# Designing a minibinder against a ribonuclease P protein

The target is the ribonuclease P protein component from a Hydrogenedentes bacterium: MSLLMAGQNAFPPCEHLTKRAEYLHVYEHGRKWVGRQFIFYLVRDEGVDRRFGVAVTRKVGNAVVRNRVKRYIREAYRHHRHRLDTGIVMVIVARPYAAQLTCAESHDAIGGLFESGGVLSE

The starting design is a 65-residue minibinder: EYDDWDEMVFEDFGDVVVMILIKKDGDEIRAKVFSMEILSEDRVKEIESILRKEGYTEIEFRFSQ

Predicted starting complex, target first:
Amino acid sequence: MSLLMAGQNAFPPCEHLTKRAEYLHVYEHGRKWVGRQFIFYLVRDEGVDRRFGVAVTRKVGNAVVRNRVKRYIREAYRHHRHRLDTGIVMVIVARPYAAQLTCAESHDAIGGLFESGGVLSE
Amino acid sequence: EYDDWDEMVFEDFGDVVVMILIKKDGDEIRAKVFSMEILSEDRVKEIESILRKEGYTEIEFRFSQ
């Protein structure tokens, strides 16, 4: 666990997408990369540092399963955050198949989507 | 805009993932369904049927420009 080192892998509240209009904007106007387990939506916006939203489709499972999948997505974001571009607004949507993934598999799949979207620096 | 709607969900129908905004008003459950892809009339009717079985009473589709 890296909970004692949360400052290095933070997901600050100012980065959370909280409003429905924000999700809709990214969904309608963003570019998307579609995987079997997740979809990655991205809008570039020089007016922000980083904004990140998480959504899970209903067919993923019950509340326990959906919360586990959300946790894995947030952990993947925190893991990659130090390499992410600024000026981006992102949403990750979990598809039903995401429920079958381990934490490590989810981490890799989301990292791959970030790479495909060109939002990771070297 | 849609900040006064009650819920937001994404639904995966296989060939399309849609965003649905939900507003509950008494016994009515209204759904506004946003799709990036333009869906055939048959597919719209199919999805509408699925949503009605889930309890939605008014369904409106909007397609991305």
């Amino acid at each position: 666990m890296s909970l004692l080192m949360a400052g290095q892998n933070a997901f600050p509240p100012c980065e959370h997408l909280t409003k429905r209009a924000e999700y809709l904007h990214v969904y309608e106007h963003g570019r998307k990369w579609v995987g079997r387990q997740f979809i990655f939506y991205l809008v570039r916006d020089e007016g922000v540092d980083r904004r990140f939203g998480v959504a899970v489709t209903r067919k993923v499972g019950n509340a326990v399963v959906r919360n586990r999948v959300k946790r894995y997505i947030r952990e993947a974001y925190r893991h990659h955050r130090h390499r992410l571009d600024t000026g981006i607004v992102m949403v990750i949507v979990a598809r039903p198949y995401a429920a079958q993934l381990t934490c490590a598999e989810s981490h890799d799949a989301i990292g791959g989507l970030f790479e495909s979207g060109g939002v990771l620096s070297e | 805009e849609y900040d006064d709607w009650d819920e937001m969900v994404f639904e995966d129908f296989g060939d399309v993932v849609v965003m649905i905004l939900i507003k509950k008003d008494g016994d009515e459950i209204r759904a506004k369904v946003f799709s990036m892809e333009i869906l055939s009339e048959d597919r719209v009717k199919e999805i509408e049927s699925i949503l009605r079985k889930e309890g939605y009473t008014e369904i409106e589709f909007r397609f991305s420009q």

The target's site includes a helical surface bearing Arg20, Ala21, Tyr23, Leu24, Tyr27 and Glu28. Its strands contribute Lys32, Ile39, Tyr41, Ala55 and Val93, while Thr57 and Pro96 accompany the positively charged Arg58, Lys59 and Arg95.

Every structure and outcome here comes from computer prediction, with nothing measured in an assay. Each variant is made from and compared with the template, meaning the best design so far. Edited residues always belong to the binder.

## 1. Positions 34 and 35

Q: What happens with valine in place of Phe34 and methionine in place of Ser35, both in the third strand?

A: The variant ranks higher and becomes the template. Val34 keeps phenylalanine's contacts with the target's Leu24 and Tyr27, including a backbone hydrogen bond, and adds Glu28. Ser35 only grazed Tyr27, and Met35 has no lasting contact. The edits arrive together, so neither can take the credit.

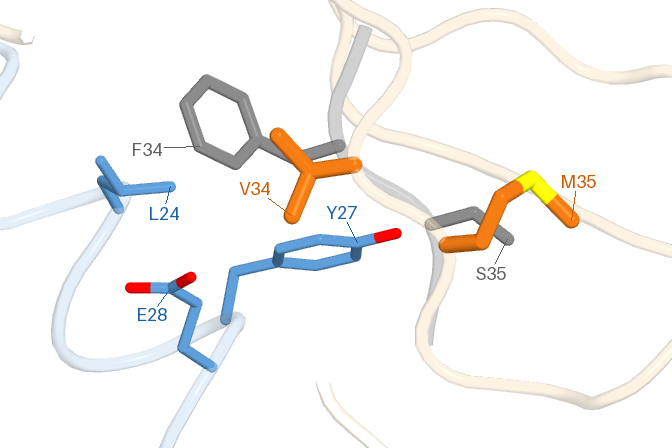
Valine in place of Phe34 and methionine in place of Ser35 near the target's Leu24, Tyr27 and Glu28, with old side chains gray, new ones orange and target residues blue. These views use one predicted model apiece and draw its polar contacts as dashes; the discussion ignores those that don't recur across predictions.

## 2. Positions 19 and 64

Q: How does the binder fare with tyrosine in place of Met19, in the second strand, and lysine in place of Ser64, in a loop?

A: Predicted affinity is far lower, and no reliable complex emerges. Met19 lay against the target's Tyr23, Leu24 and Tyr27, while Ser64 hydrogen-bonded to Glu28. A rigid aromatic ring may not fit where flexible methionine did, though the lysine could also be responsible.

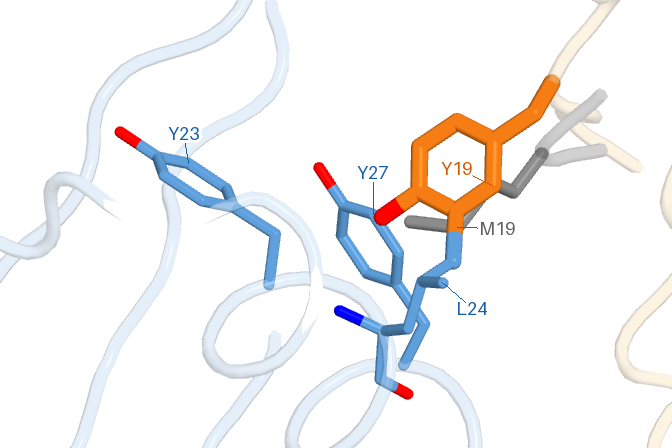
Tyrosine in place of Met19, with the target's Tyr23, Leu24 and Tyr27.

## 3. Position 19

Q: What about leucine in place of Met19?

A: This edit is predicted to be tolerated, without displacing the template. Leucine gives up the target's Tyr23 but retains Leu24 and Tyr27. A hydrophobic residue of similar size apparently serves, and reaching Tyr23 from here seems optional.

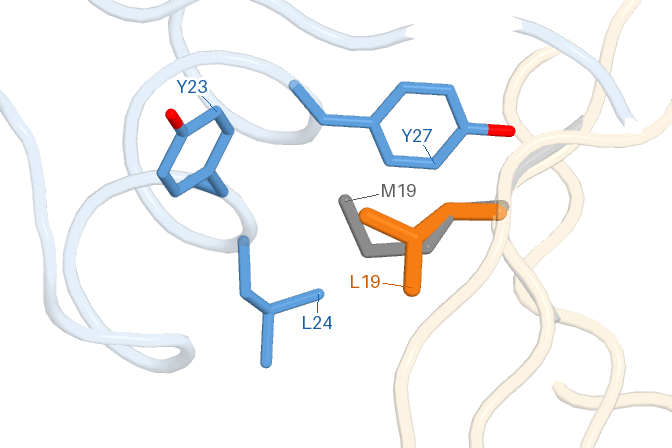
Leucine in place of Met19, beside the target's Tyr23, Leu24 and Tyr27.

## 4. Positions 2 and 36

Q: What follows from two loop edits, lysine in place of Tyr2 and glutamine in place of Met36?

A: The ranking is about the same, so the template stays. Lys2 loses tyrosine's contact with the target's Leu24. Met36 rested on Tyr27 and Glu28; Gln36 stays on Tyr27 and hydrogen-bonds to its backbone and to Lys32. Either both edits matter little or their effects cancel.

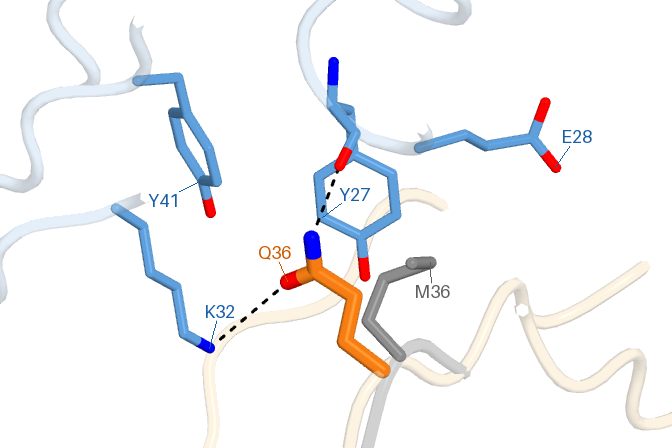
Glutamine in place of Met36, with the target's Tyr27, Glu28, Lys32 and Tyr41.

## 5. Positions 19 and 36

Q: How does proline in place of Met19 do alongside threonine in place of Met36?

A: The pair is predicted to be advantageous, and both edits enter the template. Pro19 sits on the target's Leu24 and Tyr27, giving up Tyr23 and a backbone hydrogen bond to Tyr27. Thr36 touches Tyr27 and Glu28 as methionine did.

The binder's Met8 and Leu21 now reach Leu24, and Ser64 packs against Glu28, although Phe10 leaves Tyr27 and Tyr41. Shorter side chains may let the sheet settle better against the target helix, but neither edit is tested alone.

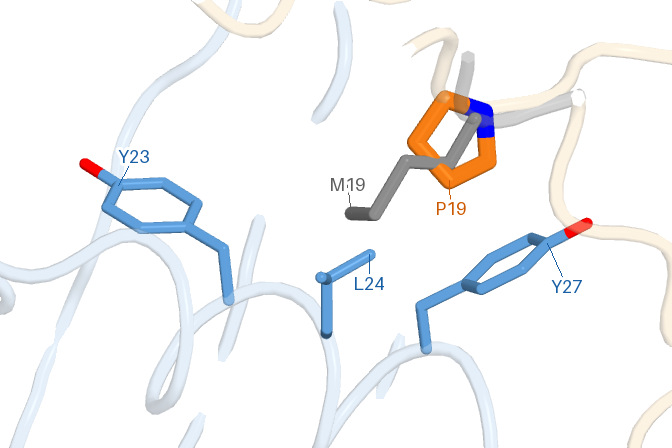
Proline in place of Met19, next to the target's Tyr23, Leu24 and Tyr27.

## 6. Position 2

Q: Does tryptophan in place of Tyr2 make a difference?

A: Predicted affinity is essentially unchanged, and the template keeps tyrosine. Both residues cover the target's Ala21 and Leu24 and form a backbone hydrogen bond with Arg20. The larger ring finds no new partner.

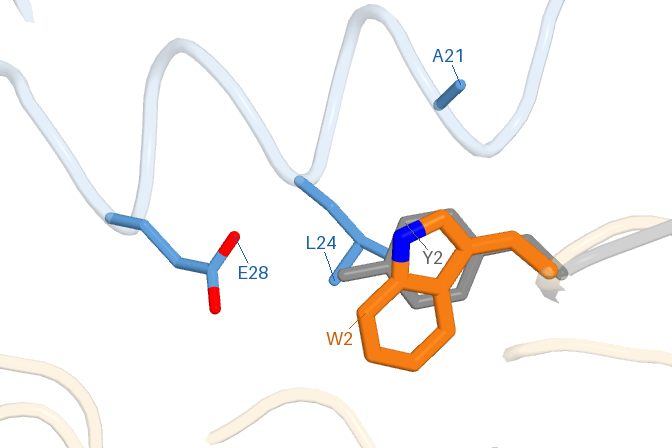
Tryptophan in place of Tyr2, near the target's Ala21, Leu24 and Glu28.

## 7. Positions 7 and 19

Q: What comes of glutamine in place of Glu7, in the first strand, with arginine in place of Pro19?

A: The variant ranks far lower and has no trustworthy docked structure. Glu7 only brushed the target's Arg20, whereas Pro19 lay on Leu24 and Tyr27. A long, charged arginine plausibly suits that hydrophobic patch poorly, though the glutamine may contribute.

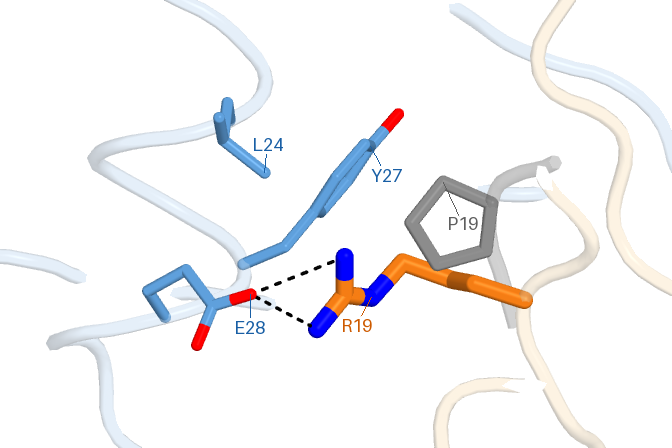
Arginine in place of Pro19, with the target's Leu24, Tyr27 and Glu28.

## 8. Positions 2 and 56

Q: Where does the design stand with glutamine in place of Tyr2 and histidine in place of Tyr56, both in loops?

A: It ranks about level with the template, which is retained. Gln2 loses tyrosine's contacts with the target's Arg20, Ala21 and Leu24, and His56 skims Arg58 just as tyrosine did. With lysine, tryptophan and glutamine all accepted, position 2 appears to contribute little.

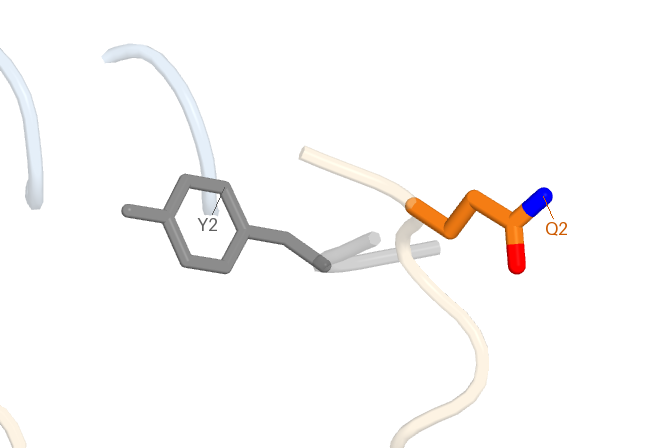
Glutamine in place of Tyr2, with the old binder laid onto the new pose and no target residue near enough to draw.

## 9. Positions 19 and 36

Q: What is the effect of leucine in place of Pro19 and glutamate in place of Thr36?

A: The variant is predicted to bind much more weakly. Leu19 keeps proline's partners, the target's Leu24 and Tyr27. Glu36 stays on Tyr27 and trades Glu28 for a salt bridge to Lys32, while the binder's Met8 and Leu21 lose Leu24.

The edits may undo the fit gained in variant 5, or glutamate may sit badly near the target's acidic Glu28. Either way, a new salt bridge does not guarantee a higher rank.

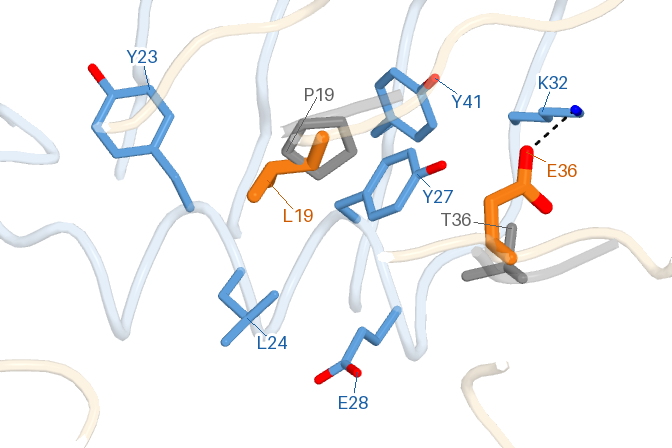
Glutamate in place of Thr36 and leucine in place of Pro19, among the target's Tyr23, Leu24, Tyr27, Glu28, Lys32 and Tyr41.

## 10. Positions 11 and 65

Q: What happens with aspartate in place of Glu11, in the first strand, and methionine in place of the terminal Gln65?

A: Both are predicted to be tolerated, and neither is carried forward. Glu11 only skirted the target's Thr57, Arg58 and Lys59, whereas Asp11 forms a salt bridge with Arg58, to no evident benefit. Neither residue at position 65 has a steady hold on the target.

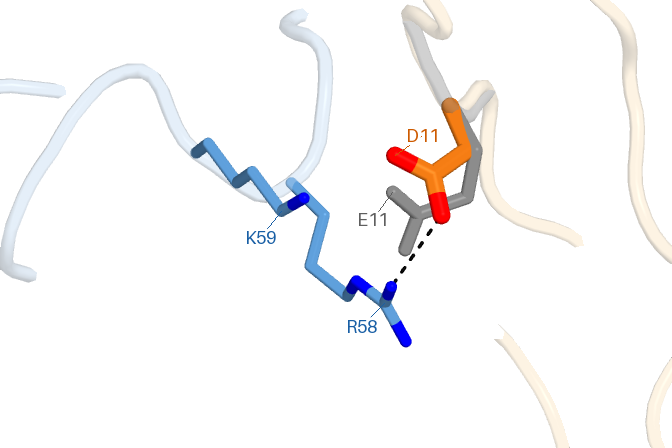
Aspartate in place of Glu11, with the target's Arg58 and Lys59.

## 11. Positions 7 and 35

Q: How does glutamine in place of Glu7 fare with proline in place of Met35?

A: The variant ranks lower. Old and new residues alike hardly meet the target, but the binder's Val34 loses its packing against Tyr27 and Glu28. Proline lacks a backbone amide hydrogen and may distort the strand beside Val34. Removing a negative charge near the target's Arg20 could also cost something.

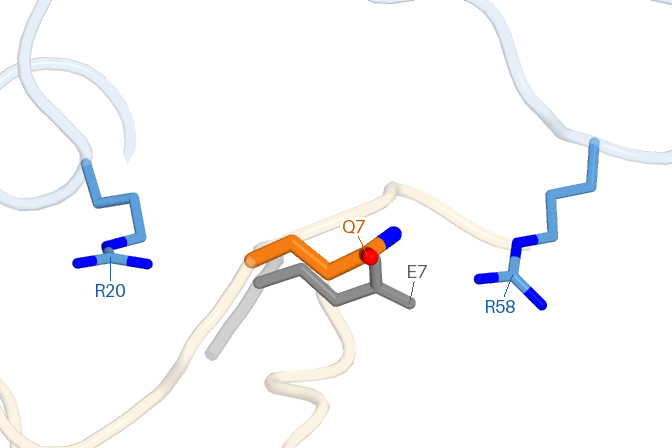
Glutamine in place of Glu7, with the target's Arg20 and Arg58.

## 12. Positions 10 and 12

Q: What about two first-strand edits, glutamine in place of Phe10 and glutamate in place of Asp12?

A: They are predicted to be very damaging, leaving the binder's placement uncertain. Phe10 covered the target's hydrophobic Ala55 and Val93, a poor match for a polar amide. Asp12 fitted against Thr57 and Pro96, with a backbone hydrogen bond to Lys59 and a salt bridge to Arg95. Disturbing either could explain the fall.

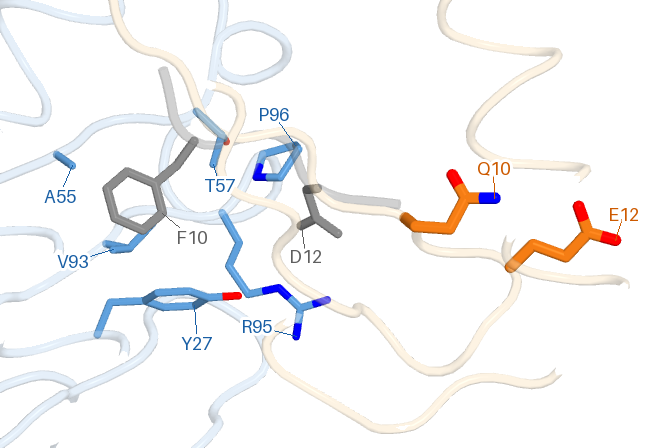
Glutamine in place of Phe10 and glutamate in place of Asp12, laid onto the earlier design's pose beside the target's Tyr27, Ala55, Thr57, Val93, Arg95 and Pro96.

## 13. Positions 12 and 19

Q: What if glutamate in place of Asp12 is paired with isoleucine in place of Pro19?

A: Predicted affinity is lower. Glu12 keeps the salt bridge to the target's Arg95 but loses Thr57, Lys59 and Pro96, and the binder's Gly14 loses its backbone hydrogen bond to Arg95. Ile19 retains Leu24 and Tyr27. This suggests that aspartate's short length matters as well as its charge, although isoleucine may share the blame.

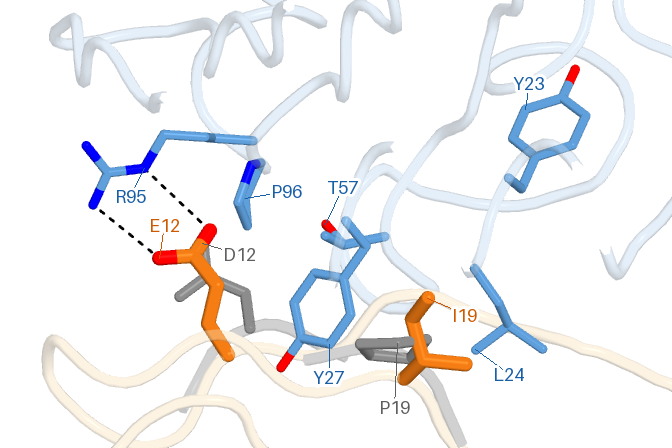
Glutamate in place of Asp12 and isoleucine in place of Pro19, with the target's Tyr23, Leu24, Tyr27, Thr57, Arg95 and Pro96.

## 14. Position 64

Q: Does alanine in place of Ser64 change the ranking?

A: The rank holds about steady, and the template keeps serine. Alanine still touches the target's Glu28 but has no hydroxyl to hydrogen-bond with it. That bond therefore seems dispensable.

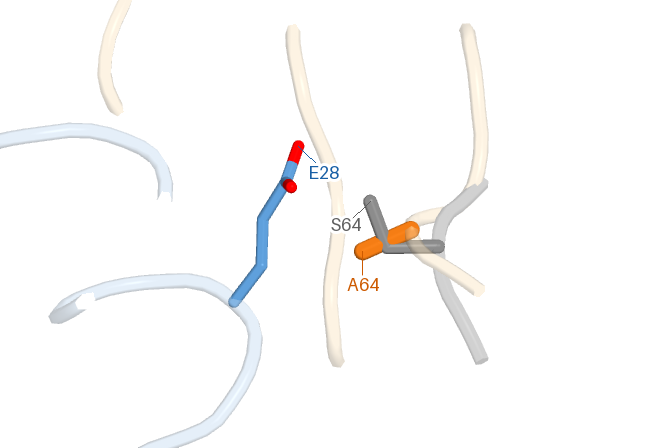
Alanine in place of Ser64, beside the target's Glu28.

## 15. Positions 10 and 65

Q: What results from tyrosine in place of Phe10 and aspartate in place of Gln65?

A: This variant ranks far lower. Tyr10 keeps the target's Ala55 and gains Thr57 and hydrogen bonds to Tyr27 and the Arg58 backbone, but it leaves Val93. The binder's Asp12 also loses Thr57. Since position 65 stays off the interface, the likelier cause is the hydroxyl shifting the ring out of its hydrophobic seat.

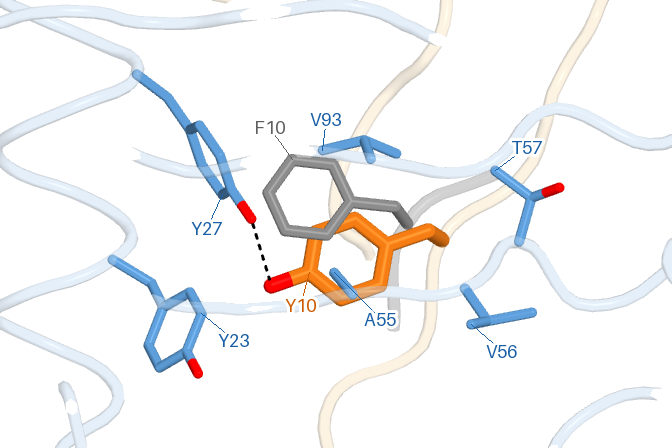
Tyrosine in place of Phe10, among the target's Tyr23, Tyr27, Ala55, Val56, Thr57 and Val93.

## 16. Positions 11 and 65

Q: How does the binder do with glycine in place of Glu11 and glutamate in place of Gln65?

A: It is predicted to bind more weakly. Gly11 loses glutamate's light touch on the target's Thr57, Arg58 and Lys59, and Glu65 has no stable partner, so contacts explain little. Glycine may loosen the strand between Phe10 and Asp12, and it removes an acid near basic target residues. An acid at position 65 also featured in variant 15, so it cannot be ruled out.

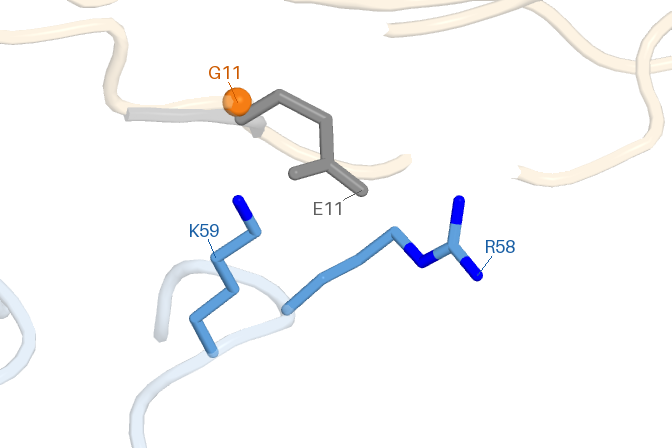
Glycine in place of Glu11, with the target's Arg58 and Lys59.

## 17. Position 34

Q: What happens with phenylalanine in place of Val34, restoring the starting residue?

A: The variant is predicted to bind more tightly and becomes the template. Phe34 keeps the target's Tyr27 and exchanges Glu28 for Leu24, while the binder's Thr36 gains a hydrogen bond to Tyr27. The ring probably covers this hydrophobic surface better than valine. The gain in variant 1 may thus have come from Met35, or the preference here may depend on the residues at 19 and 36.

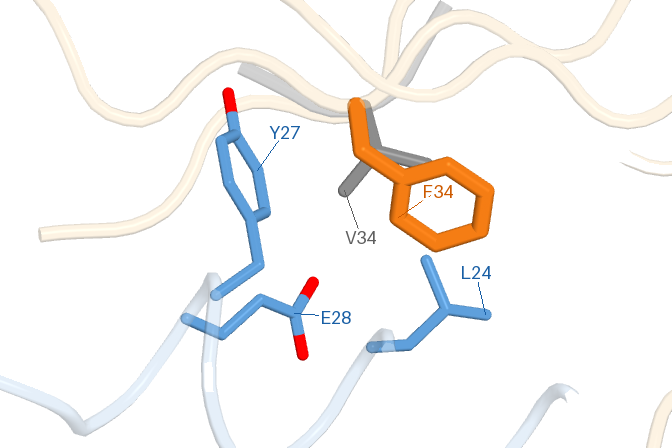
Phenylalanine in place of Val34, with the target's Leu24, Tyr27 and Glu28.

## 18. Position 10

Q: What does methionine in place of Phe10 do?

A: The edit is predicted to be damaging, so phenylalanine stays. Met10 keeps the target's Val93 and reaches Tyr27, Thr57 and the Arg58 backbone, but loses Ala55. The binder's Phe34 also comes away from Tyr27. Hydrophobicity alone seems insufficient here, and the flat ring's shape probably matters.

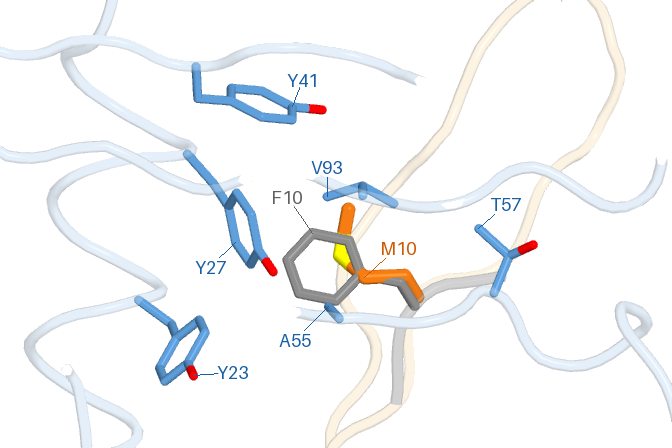
Methionine in place of Phe10, among the target's Tyr23, Tyr27, Tyr41, Ala55, Thr57 and Val93.

## The final design

The best design overall is variant 17: EYDDWDEMVFEDFGDVVVPILIKKDGDEIRAKVFMTEILSEDRVKEIESILRKEGYTEIEFRFSQ

It carries proline in place of Met19, methionine in place of Ser35 and threonine in place of Met36. It ranks far higher than the starting design, and its interface is predicted with confidence.

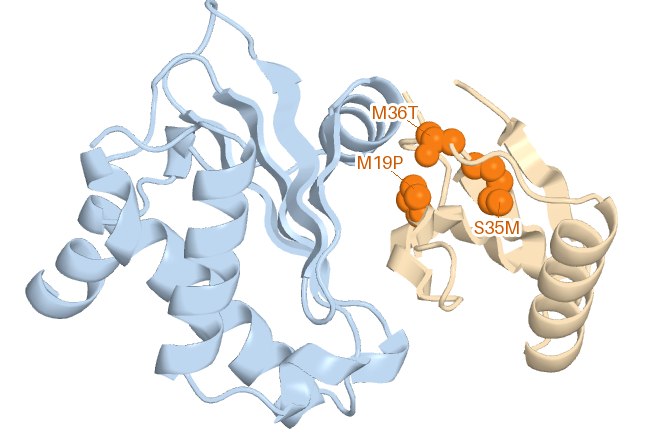
The whole final complex, with the target pale blue, the binder pale orange and side chains that differ from the start as orange spheres.

## What this target wants from a binder

The predictions favor nonpolar cover for the target's Leu24 and Tyr27, supplied by a compact Pro19 and an aromatic Phe34, with a small, polar Thr36 alongside. They also favor phenylalanine at binder position 10, against the target's Ala55 and Val93, and a short acid at position 12, between Thr57, Lys59, Arg95 and Pro96.

Around this core, the modelled binder places Met8 on the target helix and Val17 on Ile39. Its Glu11 and Glu54 pair with the target's Arg58, Glu37 with Lys32, and Arg62 with Glu28. Binder position 2 accepts varied side chains, position 11 takes either acid, and position 64 can do without its hydroxyl.

The predictions argue against replacing Phe10. Less certainly, because these edits came in pairs, they disfavor tyrosine or arginine at 19, glutamate at 12 or 36, glycine at 11 and proline at 35. Extra hydrogen bonds and salt bridges appear to be worth less than preserving the fit of the core.